Mutating a nanobody against a bacterial acylphosphatase

A cysteine lay in the middle of the binding site, on a helix between acidic residues and a leucine, with a valine close by on a second helix. The target was an acylphosphatase from Planctomycetota, and the binder was a nanobody of 113 residues. Every structure and every effect on binding described here was predicted by computer, and none was measured.

Target sequence: MTPTNAELIFHGRVQGVGFRATARDHARGVGLRGWVRNEADGTVRLVAQGPSEAVDCLRGLLESSFGAKITLVEQQTAFPVEEFSGFRILRG

Starting nanobody: EVQLVESGGGVVQPGGSLRLSCVASRISVSLIATAWYRQTPGNQRDWLATILISGATAYADSVKGRFTVSRDNAKNTVYLQMNSLRPEDTALYYCRDFVRQYWGQGTLVTVSS

A model of the two together, with the target as the first chain:
Amino acid sequence: MTPTNAELIFHGRVQGVGFRATARDHARGVGLRGWVRNEADGTVRLVAQGPSEAVDCLRGLLESSFGAKITLVEQQTAFPVEEFSGFRILRG
Amino acid sequence: EVQLVESGGGVVQPGGSLRLSCVASRISVSLIATAWYRQTPGNQRDWLATILISGATAYADSVKGRFTVSRDNAKNTVYLQMNSLRPEDTALYYCRDFVRQYWGQGTLVTVSS
Repeated sequence: MTPTNAELIFHGRVQGVGFRATARDHARGVGLRGWVRNEADGTVRLVAQGPSEAVDCLRGLLESSFGAKITLVEQQTAFPVEEFSGFRILRG
Repeated sequence: EVQLVESGGGVVQPGGSLRLSCVASRISVSLIATAWYRQTPGNQRDWLATILISGATAYADSVKGRFTVSRDNAKNTVYLQMNSLRPEDTALYYCRDFVRQYWGQGTLVTVSS
């Protein structure tokens, strides 16, 4: 397995619906480190550190949990600049 | 030592179905996230599906809608139900603890006319 840093940006009705807490719980369940944060533009930003299949699993879990509330997911590989310990919610 | 052992592979025609089993020893399947992978010769192992401790499931796009992962705690077994099988599903199939990375011998699935 190849470690990766991934950045995901979730668009839609994703703030105020329990998204960050669900993301944290799923990310911990699949063994990812990183964080999730509400953004001022109404999106949710998620940074995940770990195997790429764990990131794919996390995305699938969130898409299943929130369905049509998610209208677009942007995903890119981020270069790691720090090692995270655990997965947490950041205040935006 | 913890082991997850795959079985249930075989030869099926395109459009057919198979159910693979993943039997755990020395750990309860209710305490781990269990994942299915497959591998063809000369390629990396591809993630297919995961069932979390909570029972939540996720699938790779290539198998979504055709494969279903489930868990039977009483039999200490995780299943992969594979429907609408295609020749490209021919592979060696593995289960494992999603977080720990031990590989067994796998179970072979061949889909051919």

Residues are numbered consecutively along each chain, without an antibody numbering scheme. In the starting model, the nanobody's framework Tyr37 hydrogen-bonded to target Glu53, and framework Trp47 lay against target Glu53, Asp56 and Cys57. The CDR2 loop contributed Thr50, Leu52 and Ala58, and CDR3 contributed Arg96 and Phe98. Each mutant was made from the best design so far, called the parent sequence, and compared with it.

1. Arginine was put in place of the binder's Phe98, whose ring rested against target Val30, Glu53, Ala54 and Cys57. This was likely a large setback, and the mutant was dropped. No reliable complex was predicted. Although arginine could in principle have paired with the target glutamate, its charge probably suited the largely nonpolar patch poorly.

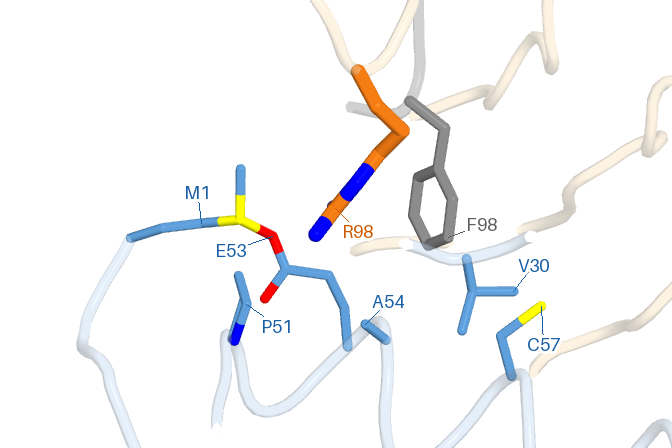
Arginine (orange) in place of Phe98 (gray), overlaid on the parent pose, with target Val30, Glu53, Ala54 and Cys57 in blue. Dashes in these pictures mark polar contacts in a single prediction; only those that persist from model to model count as bonds in the text.

2. The binder received serine in place of Thr57, glutamate in place of Arg96 and tryptophan in place of Val99. The threonine had grazed target Leu61, the arginine had formed a salt bridge with target Glu53, and the valine had grazed target Val30. Compared with the parent sequence, the mutant showed a large loss of predicted affinity and was discarded. It could not be placed with confidence. Repulsion between the glutamates was a plausible cause, but the mutations were not separated.

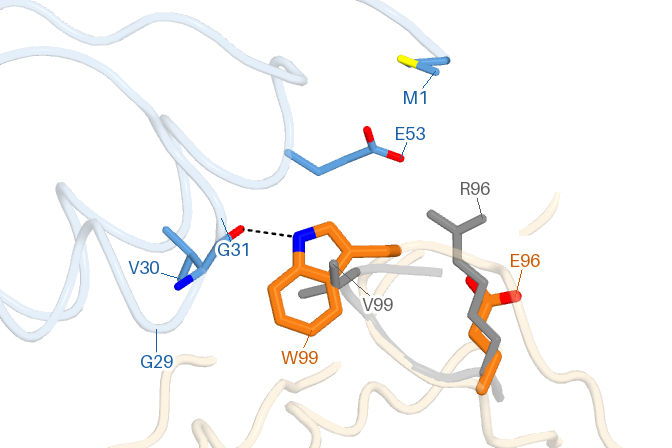
Tryptophan in place of Val99 and glutamate in place of Arg96, with target Gly29, Val30, Gly31 and Glu53.

3. Proline was modeled in place of the binder's Arg96, the salt-bridge partner of target Glu53. It appeared to impair binding severely and was not kept. No dependable pose emerged. Proline removes both the positive charge and a backbone hydrogen-bond donor, so it may have disturbed the base of CDR3 as well as the ion pair.

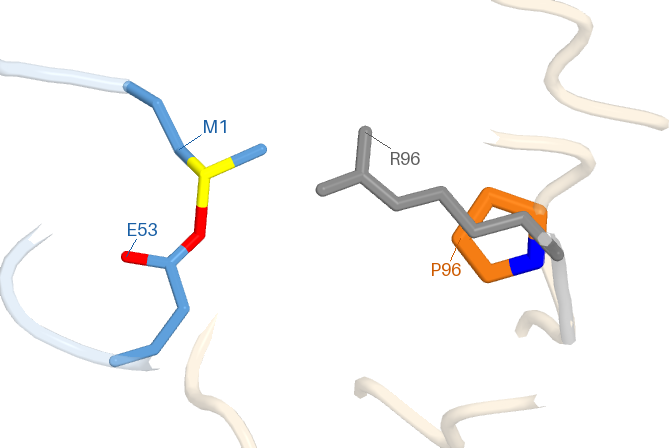
Proline in place of Arg96, overlaid on the parent pose, with target Met1 and Glu53.

4. Valine was put in place of the binder's Leu52, which leaned on target Leu61. With this mutation, the binder likely ranked above the parent sequence, and it became the new parent. Valine kept the contact with Leu61, while binder Val99 now settled against target Val30. The shorter side chain may have let the two surfaces seat more closely.

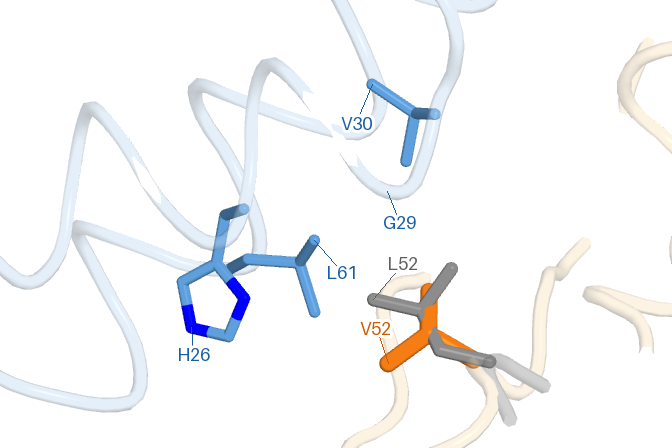
Valine in place of Leu52, with target His26, Gly29, Val30 and Leu61.

5. Leucine was put in place of the binder's Phe98, which covered target Val30, Glu53, Ala54 and Cys57. Predicted target engagement was greatly reduced, and the parent sequence stood. The model found no convincing way to seat the mutant. Since leucine is also hydrophobic, the size or flat face of the ring probably mattered.

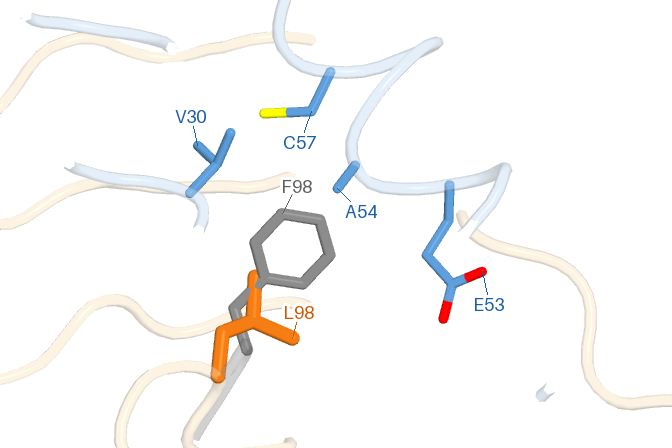
Leucine in place of Phe98, overlaid on the parent pose, with target Val30, Glu53, Ala54 and Cys57.

6. This mutant carried isoleucine in place of Thr57, which skimmed target Leu61, and leucine in place of Val99, which rested on target Val30. The pair was likely a large improvement, and both entered the parent sequence. Isoleucine still only skimmed Leu61, and leucine still rested on Val30. The longer leucine may have covered that nonpolar surface better, but the contacts did not reveal which mutation was responsible.

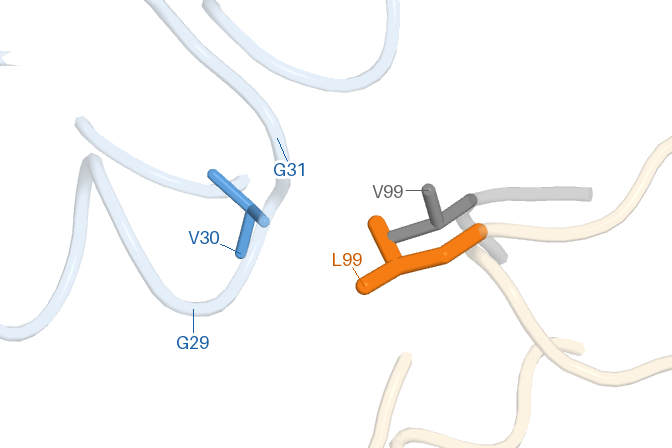
Leucine in place of Val99, with target Gly29, Val30 and Gly31.

7. Asparagine was put in place of the binder's Leu99, which lay against target Val30. Relative to the parent sequence, predicted affinity fell sharply, so leucine stayed. Asparagine still met Val30 and added a hydrogen bond to the backbone of target Gly29, but the bond between binder Tyr37 and target Glu53 disappeared. The new bond apparently could not repay that loss and the loss of a nonpolar side chain.

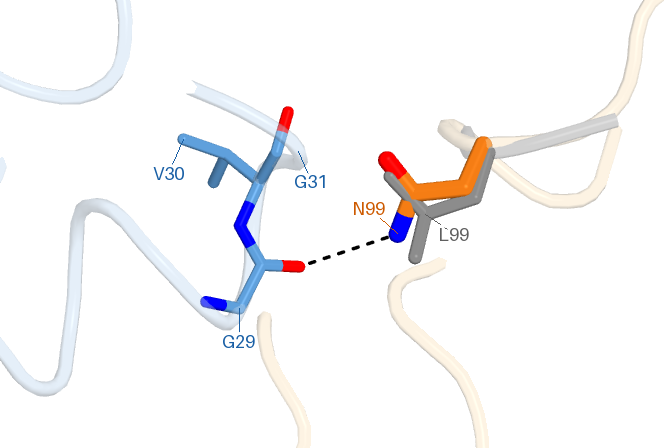
Asparagine in place of Leu99, with target Gly29, Val30 and Gly31.

8. The binder received proline in place of Ala33 in CDR1, serine in place of Ala56 in CDR2 and lysine in place of Arg100 in CDR3. Ala33 had brushed target Gly29, Ala56 had brushed target His26 and Leu61, and Arg100 had no lasting contact. In the model, binding appeared essentially unaffected, and the parent sequence was retained. The new residues were just as peripheral as the old, which probably explained the tolerance.

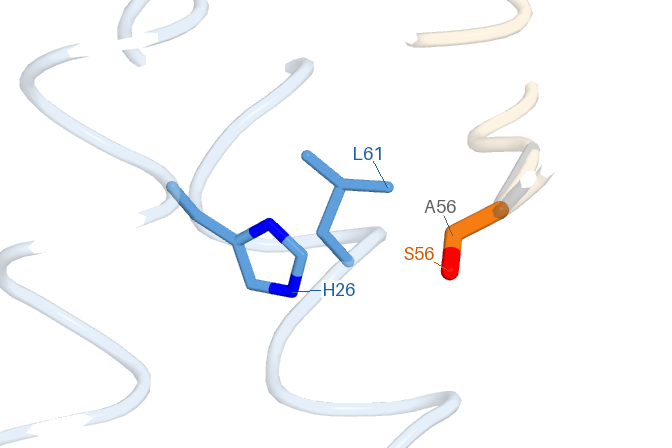
Serine in place of Ala56, with target His26 and Leu61.

9. This mutant had leucine in place of Val52, serine in place of Ala56 and valine in place of Leu99. In the parent, Val52 lightly touched target Val30 and Leu61, Ala56 lightly touched target His26 and Leu61, and Leu99 pressed on Val30. With these mutations, the binder likely ranked far below the parent sequence, and it was set aside. Leu52 made fuller contact with Val30 and Leu61, whereas Val99 scarcely reached Val30. Serine had been tolerated in mutant 8, so suspicion fell on the two reversions.

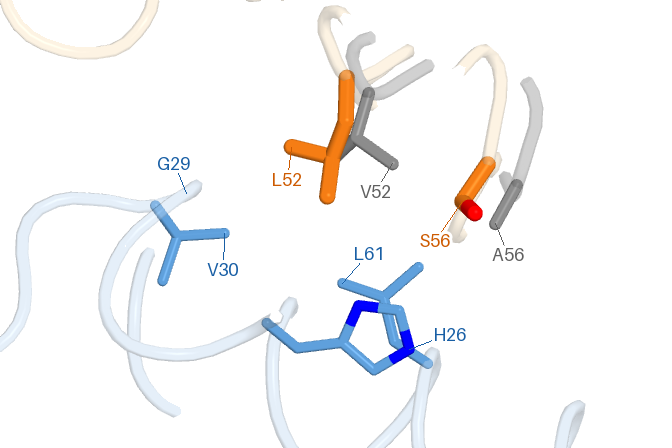
Leucine in place of Val52 and serine in place of Ala56, with target His26, Gly29, Val30 and Leu61.

10. Proline in place of the binder's Ala33 and serine in place of Ala56 were combined with aspartate in place of Gln101 in CDR3. The alanines had grazed target Gly29, His26 and Leu61, and the glutamine made no persistent contact. Modeled target engagement was reduced, and the mutant was rejected. The contacts were unchanged and did not explain the loss, although comparison with mutant 8 pointed toward the aspartate.

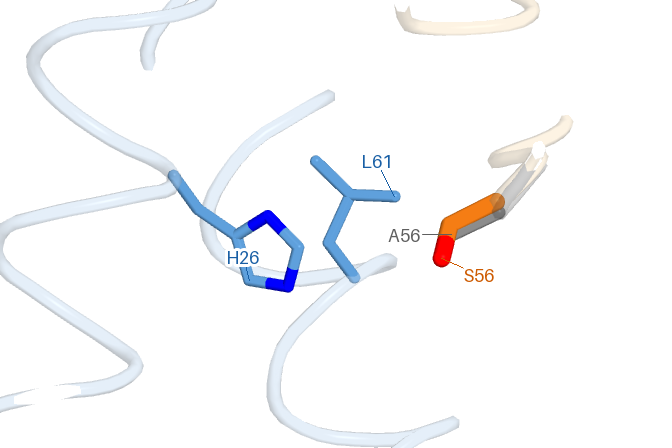
Serine in place of Ala56, beside target His26 and Leu61.

11. The binder received histidine in place of Ala56, valine in place of Ile57 and leucine in place of Phe98. The first two had skimmed target Leu61, with Ala56 also near target His26, while the ring had covered target Val30, Glu53, Ala54 and Cys57. The combination was likely a major setback and was abandoned. No trustworthy complex resulted. Losing the ring could have sufficed, as in mutant 5, leaving the other mutations unjudged.

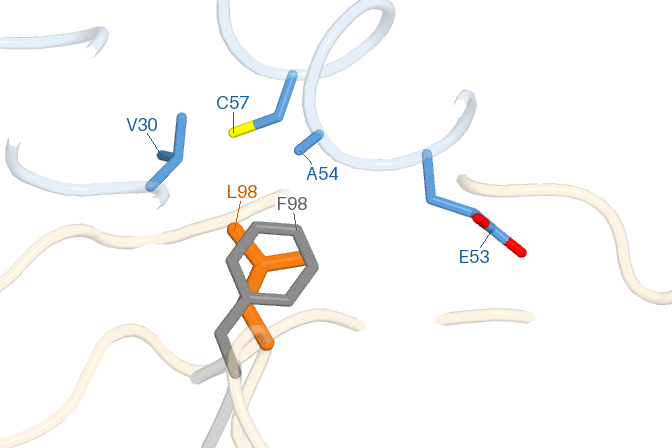
Leucine in place of Phe98, with target Val30, Glu53, Ala54 and Cys57.

12. This mutant carried only proline in place of Ala33, which brushed target Gly29, and serine in place of Ala56, which brushed target His26 and Leu61. It showed about the same predicted affinity as the parent sequence, which was kept. Both contacts stayed marginal. This control implied that Lys100 had been harmless in mutant 8 and that Asp101 had caused the loss in mutant 10.

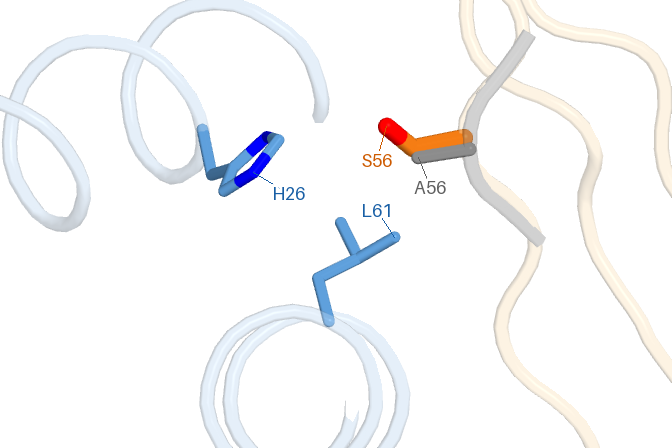
Serine in place of Ala56, shown with target His26 and Leu61.

13. Proline was modeled in place of the binder's Ala33, together with valine in place of Ile53 and aspartate in place of Ser54, both in CDR2. The alanine had grazed target Gly29, and the others had no stable contact. The set appeared to enhance binding, and all three joined the parent sequence. Pro33 grazed Gly29 as before, Val53 stayed clear, and Asp54 just reached target His26. A weak attraction between carboxylate and histidine may have helped, but no mutant isolated it.

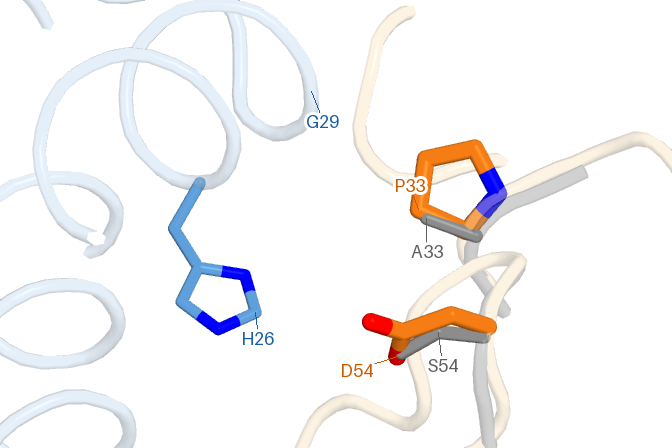
Proline in place of Ala33 and aspartate in place of Ser54, with target His26 and Gly29.

14. The binder received leucine in place of Ile57, glutamine in place of Ala58 and glutamine in place of Arg96. Ile57 had skimmed target Leu61, and Ala58 had nestled against target Cys57, Gly60 and Leu61. Arg96 by now held no steady contact. So altered, the binder likely ranked far below the parent sequence and was discarded. Its placement was uncertain. Glutamine at position 58 may have crowded the target helix, although either other mutation could have contributed.

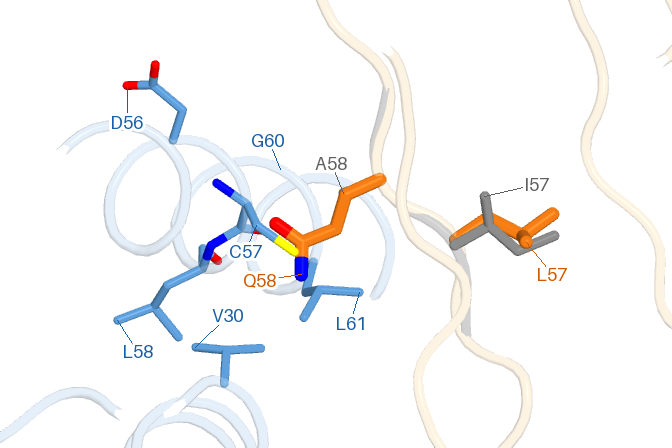
Glutamine in place of Ala58 and leucine in place of Ile57, overlaid on the parent pose, with target Asp56, Cys57, Gly60 and Leu61.

15. This mutant had leucine in place of Asp54, which just reached target His26, and serine in place of Ala58, which sat against target Cys57, Gly60 and Leu61. Computed target engagement was much reduced, and neither mutation was kept. The binder shifted, and Leu54 made no lasting contact. Ser58 hydrogen-bonded to the backbone of Cys57 and still met Cys57 and Leu61, but no longer lay against Gly60. A hydroxyl may have fitted this close approach poorly, though losing the aspartate could also have mattered.

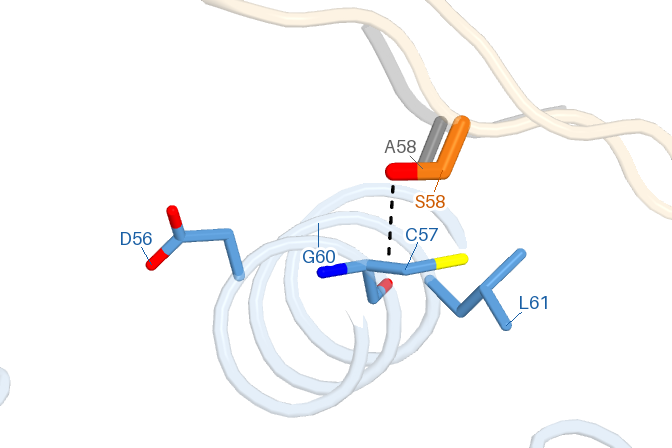
Serine in place of Ala58, with target Asp56, Cys57, Gly60 and Leu61.

16. The binder received leucine in place of Val52, threonine in place of Asp54 and glutamate in place of Gln101. The valine had leaned on target Leu61, the aspartate had brushed target His26, and the glutamine had no regular partner. Together they were likely a setback, and the parent sequence stood. Leu52 met target Val30 as well as Leu61, while Thr54 and Glu101 held no contact. Earlier mutants cast doubt on both leucine at 52 and an acid at 101, but blame could not be apportioned.

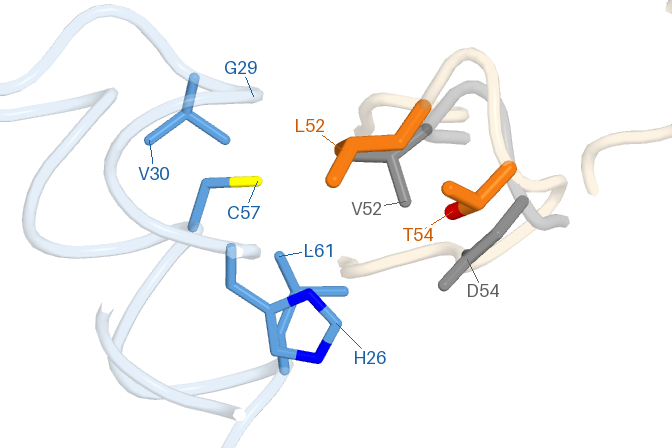
Leucine in place of Val52 and threonine in place of Asp54, with target His26, Val30, Cys57 and Leu61.

17. This mutant carried valine in place of Ala58, which faced target Cys57, Gly60 and Leu61, and leucine in place of Phe98, which faced target Val30, Glu53, Ala54 and Cys57. Against the parent sequence, it showed a large loss of predicted affinity and was dropped. As with every mutant bearing Leu98, no reliable pose was found, so the effect of the valine remained unknown.

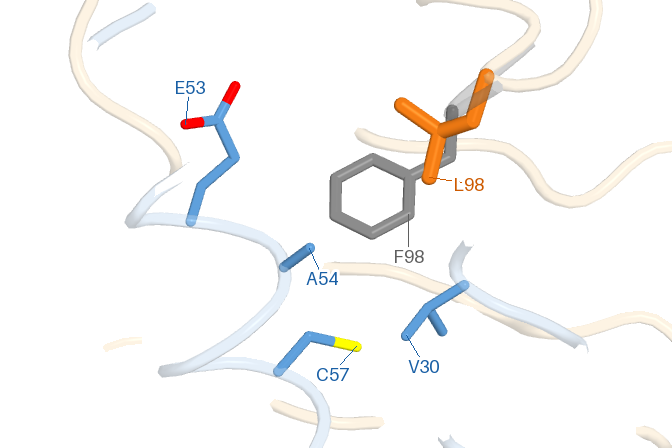
Leucine in place of Phe98, superimposed on the parent pose, with target Val30, Glu53, Ala54 and Cys57.

18. Tryptophan was modeled in place of the binder's Arg96, which had no persistent target contact in the parent sequence. It appeared to impair binding greatly, and arginine stayed. The complex could not be predicted with confidence, and lost contacts did not explain why. The arginine may have supported CDR3 or offered a favorable charge near target Glu53, or the bulky indole may simply not have fitted.

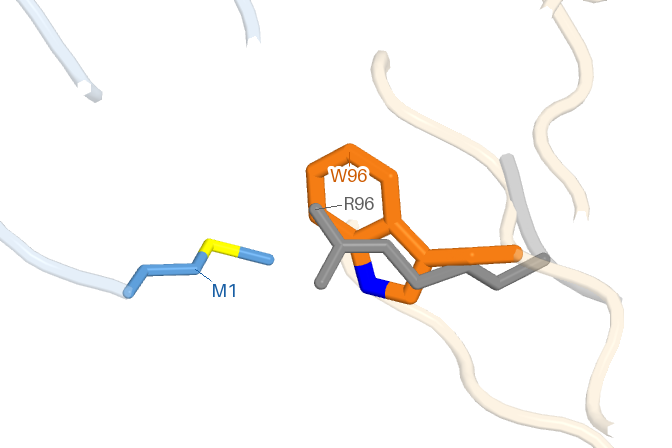
Tryptophan in place of Arg96, overlaid on the parent pose, with target Met1.

19. Tryptophan was put in place of the binder's Leu99, which rested on target Val30. With this mutation, the binder likely ranked below the parent sequence, and it was not adopted. Tryptophan lay against target Gly29 and hydrogen-bonded to its backbone, but gave up Val30. As with asparagine, a bond to Gly29 seemed a poor exchange for leucine's fit against the valine.

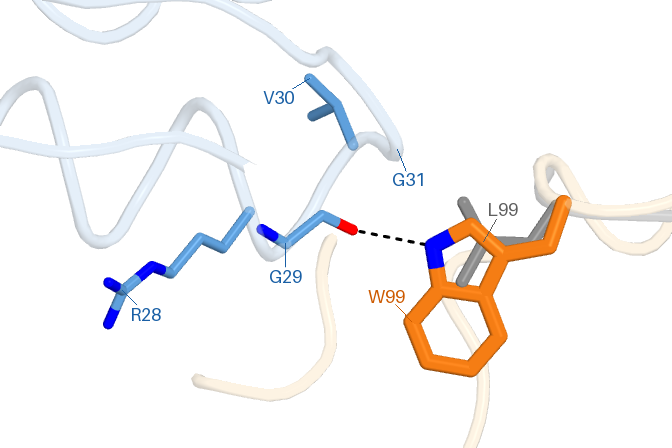
Tryptophan in place of Leu99, with target Arg28, Gly29, Val30 and Gly31.

The best design overall was mutant 13, which differed from the starting nanobody by Pro33, Val52, Val53, Asp54, Ile57 and Leu99. It was predicted to bind far better than the start, and its interface was modeled with confidence.

Final nanobody: EVQLVESGGGVVQPGGSLRLSCVASRISVSLIPTAWYRQTPGNQRDWLATIVVDGAIAYADSVKGRFTVSRDNAKNTVYLQMNSLRPEDTALYYCRDFLRQYWGQGTLVTVSS

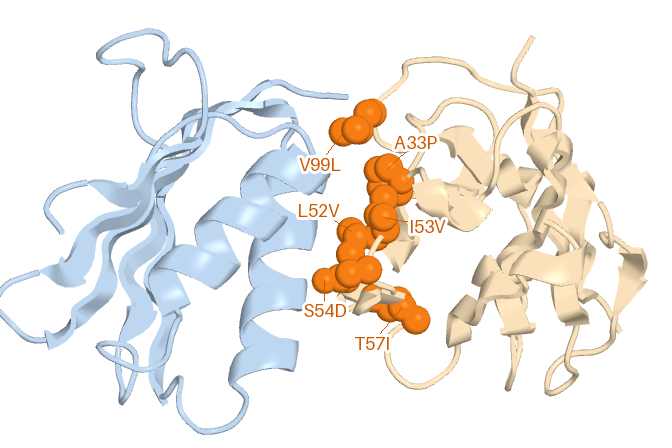
The whole final complex, with the target in pale blue, the binder in pale orange and the side chains that differ from the start as orange spheres.

The predictions favored a binder that covered target Val30, Cys57 and Leu61 with closely fitted, mostly nonpolar side chains. In CDR3, this meant phenylalanine at 98, where neither leucine nor arginine served, and leucine at 99 against target Val30. In CDR2, it meant valine over leucine at 52 and probably a small alanine at 58, although that position was never mutated alone. Binder Tyr37, hydrogen-bonded to target Glu53, completed the interface with Trp47 and Thr50, but none of these was varied. Binder Asp54 and Ile57 arrived in favorable combinations, and their individual worth remained uncertain.

The predictions argued against replacing binder Arg96, even when it showed no direct contact, and against an acidic residue at 101. They also disfavored polar or oversized substitutes at the nonpolar contacts: every mutant that gained a hydrogen bond to the target backbone from position 58 or 99 was predicted to bind less well than its parent.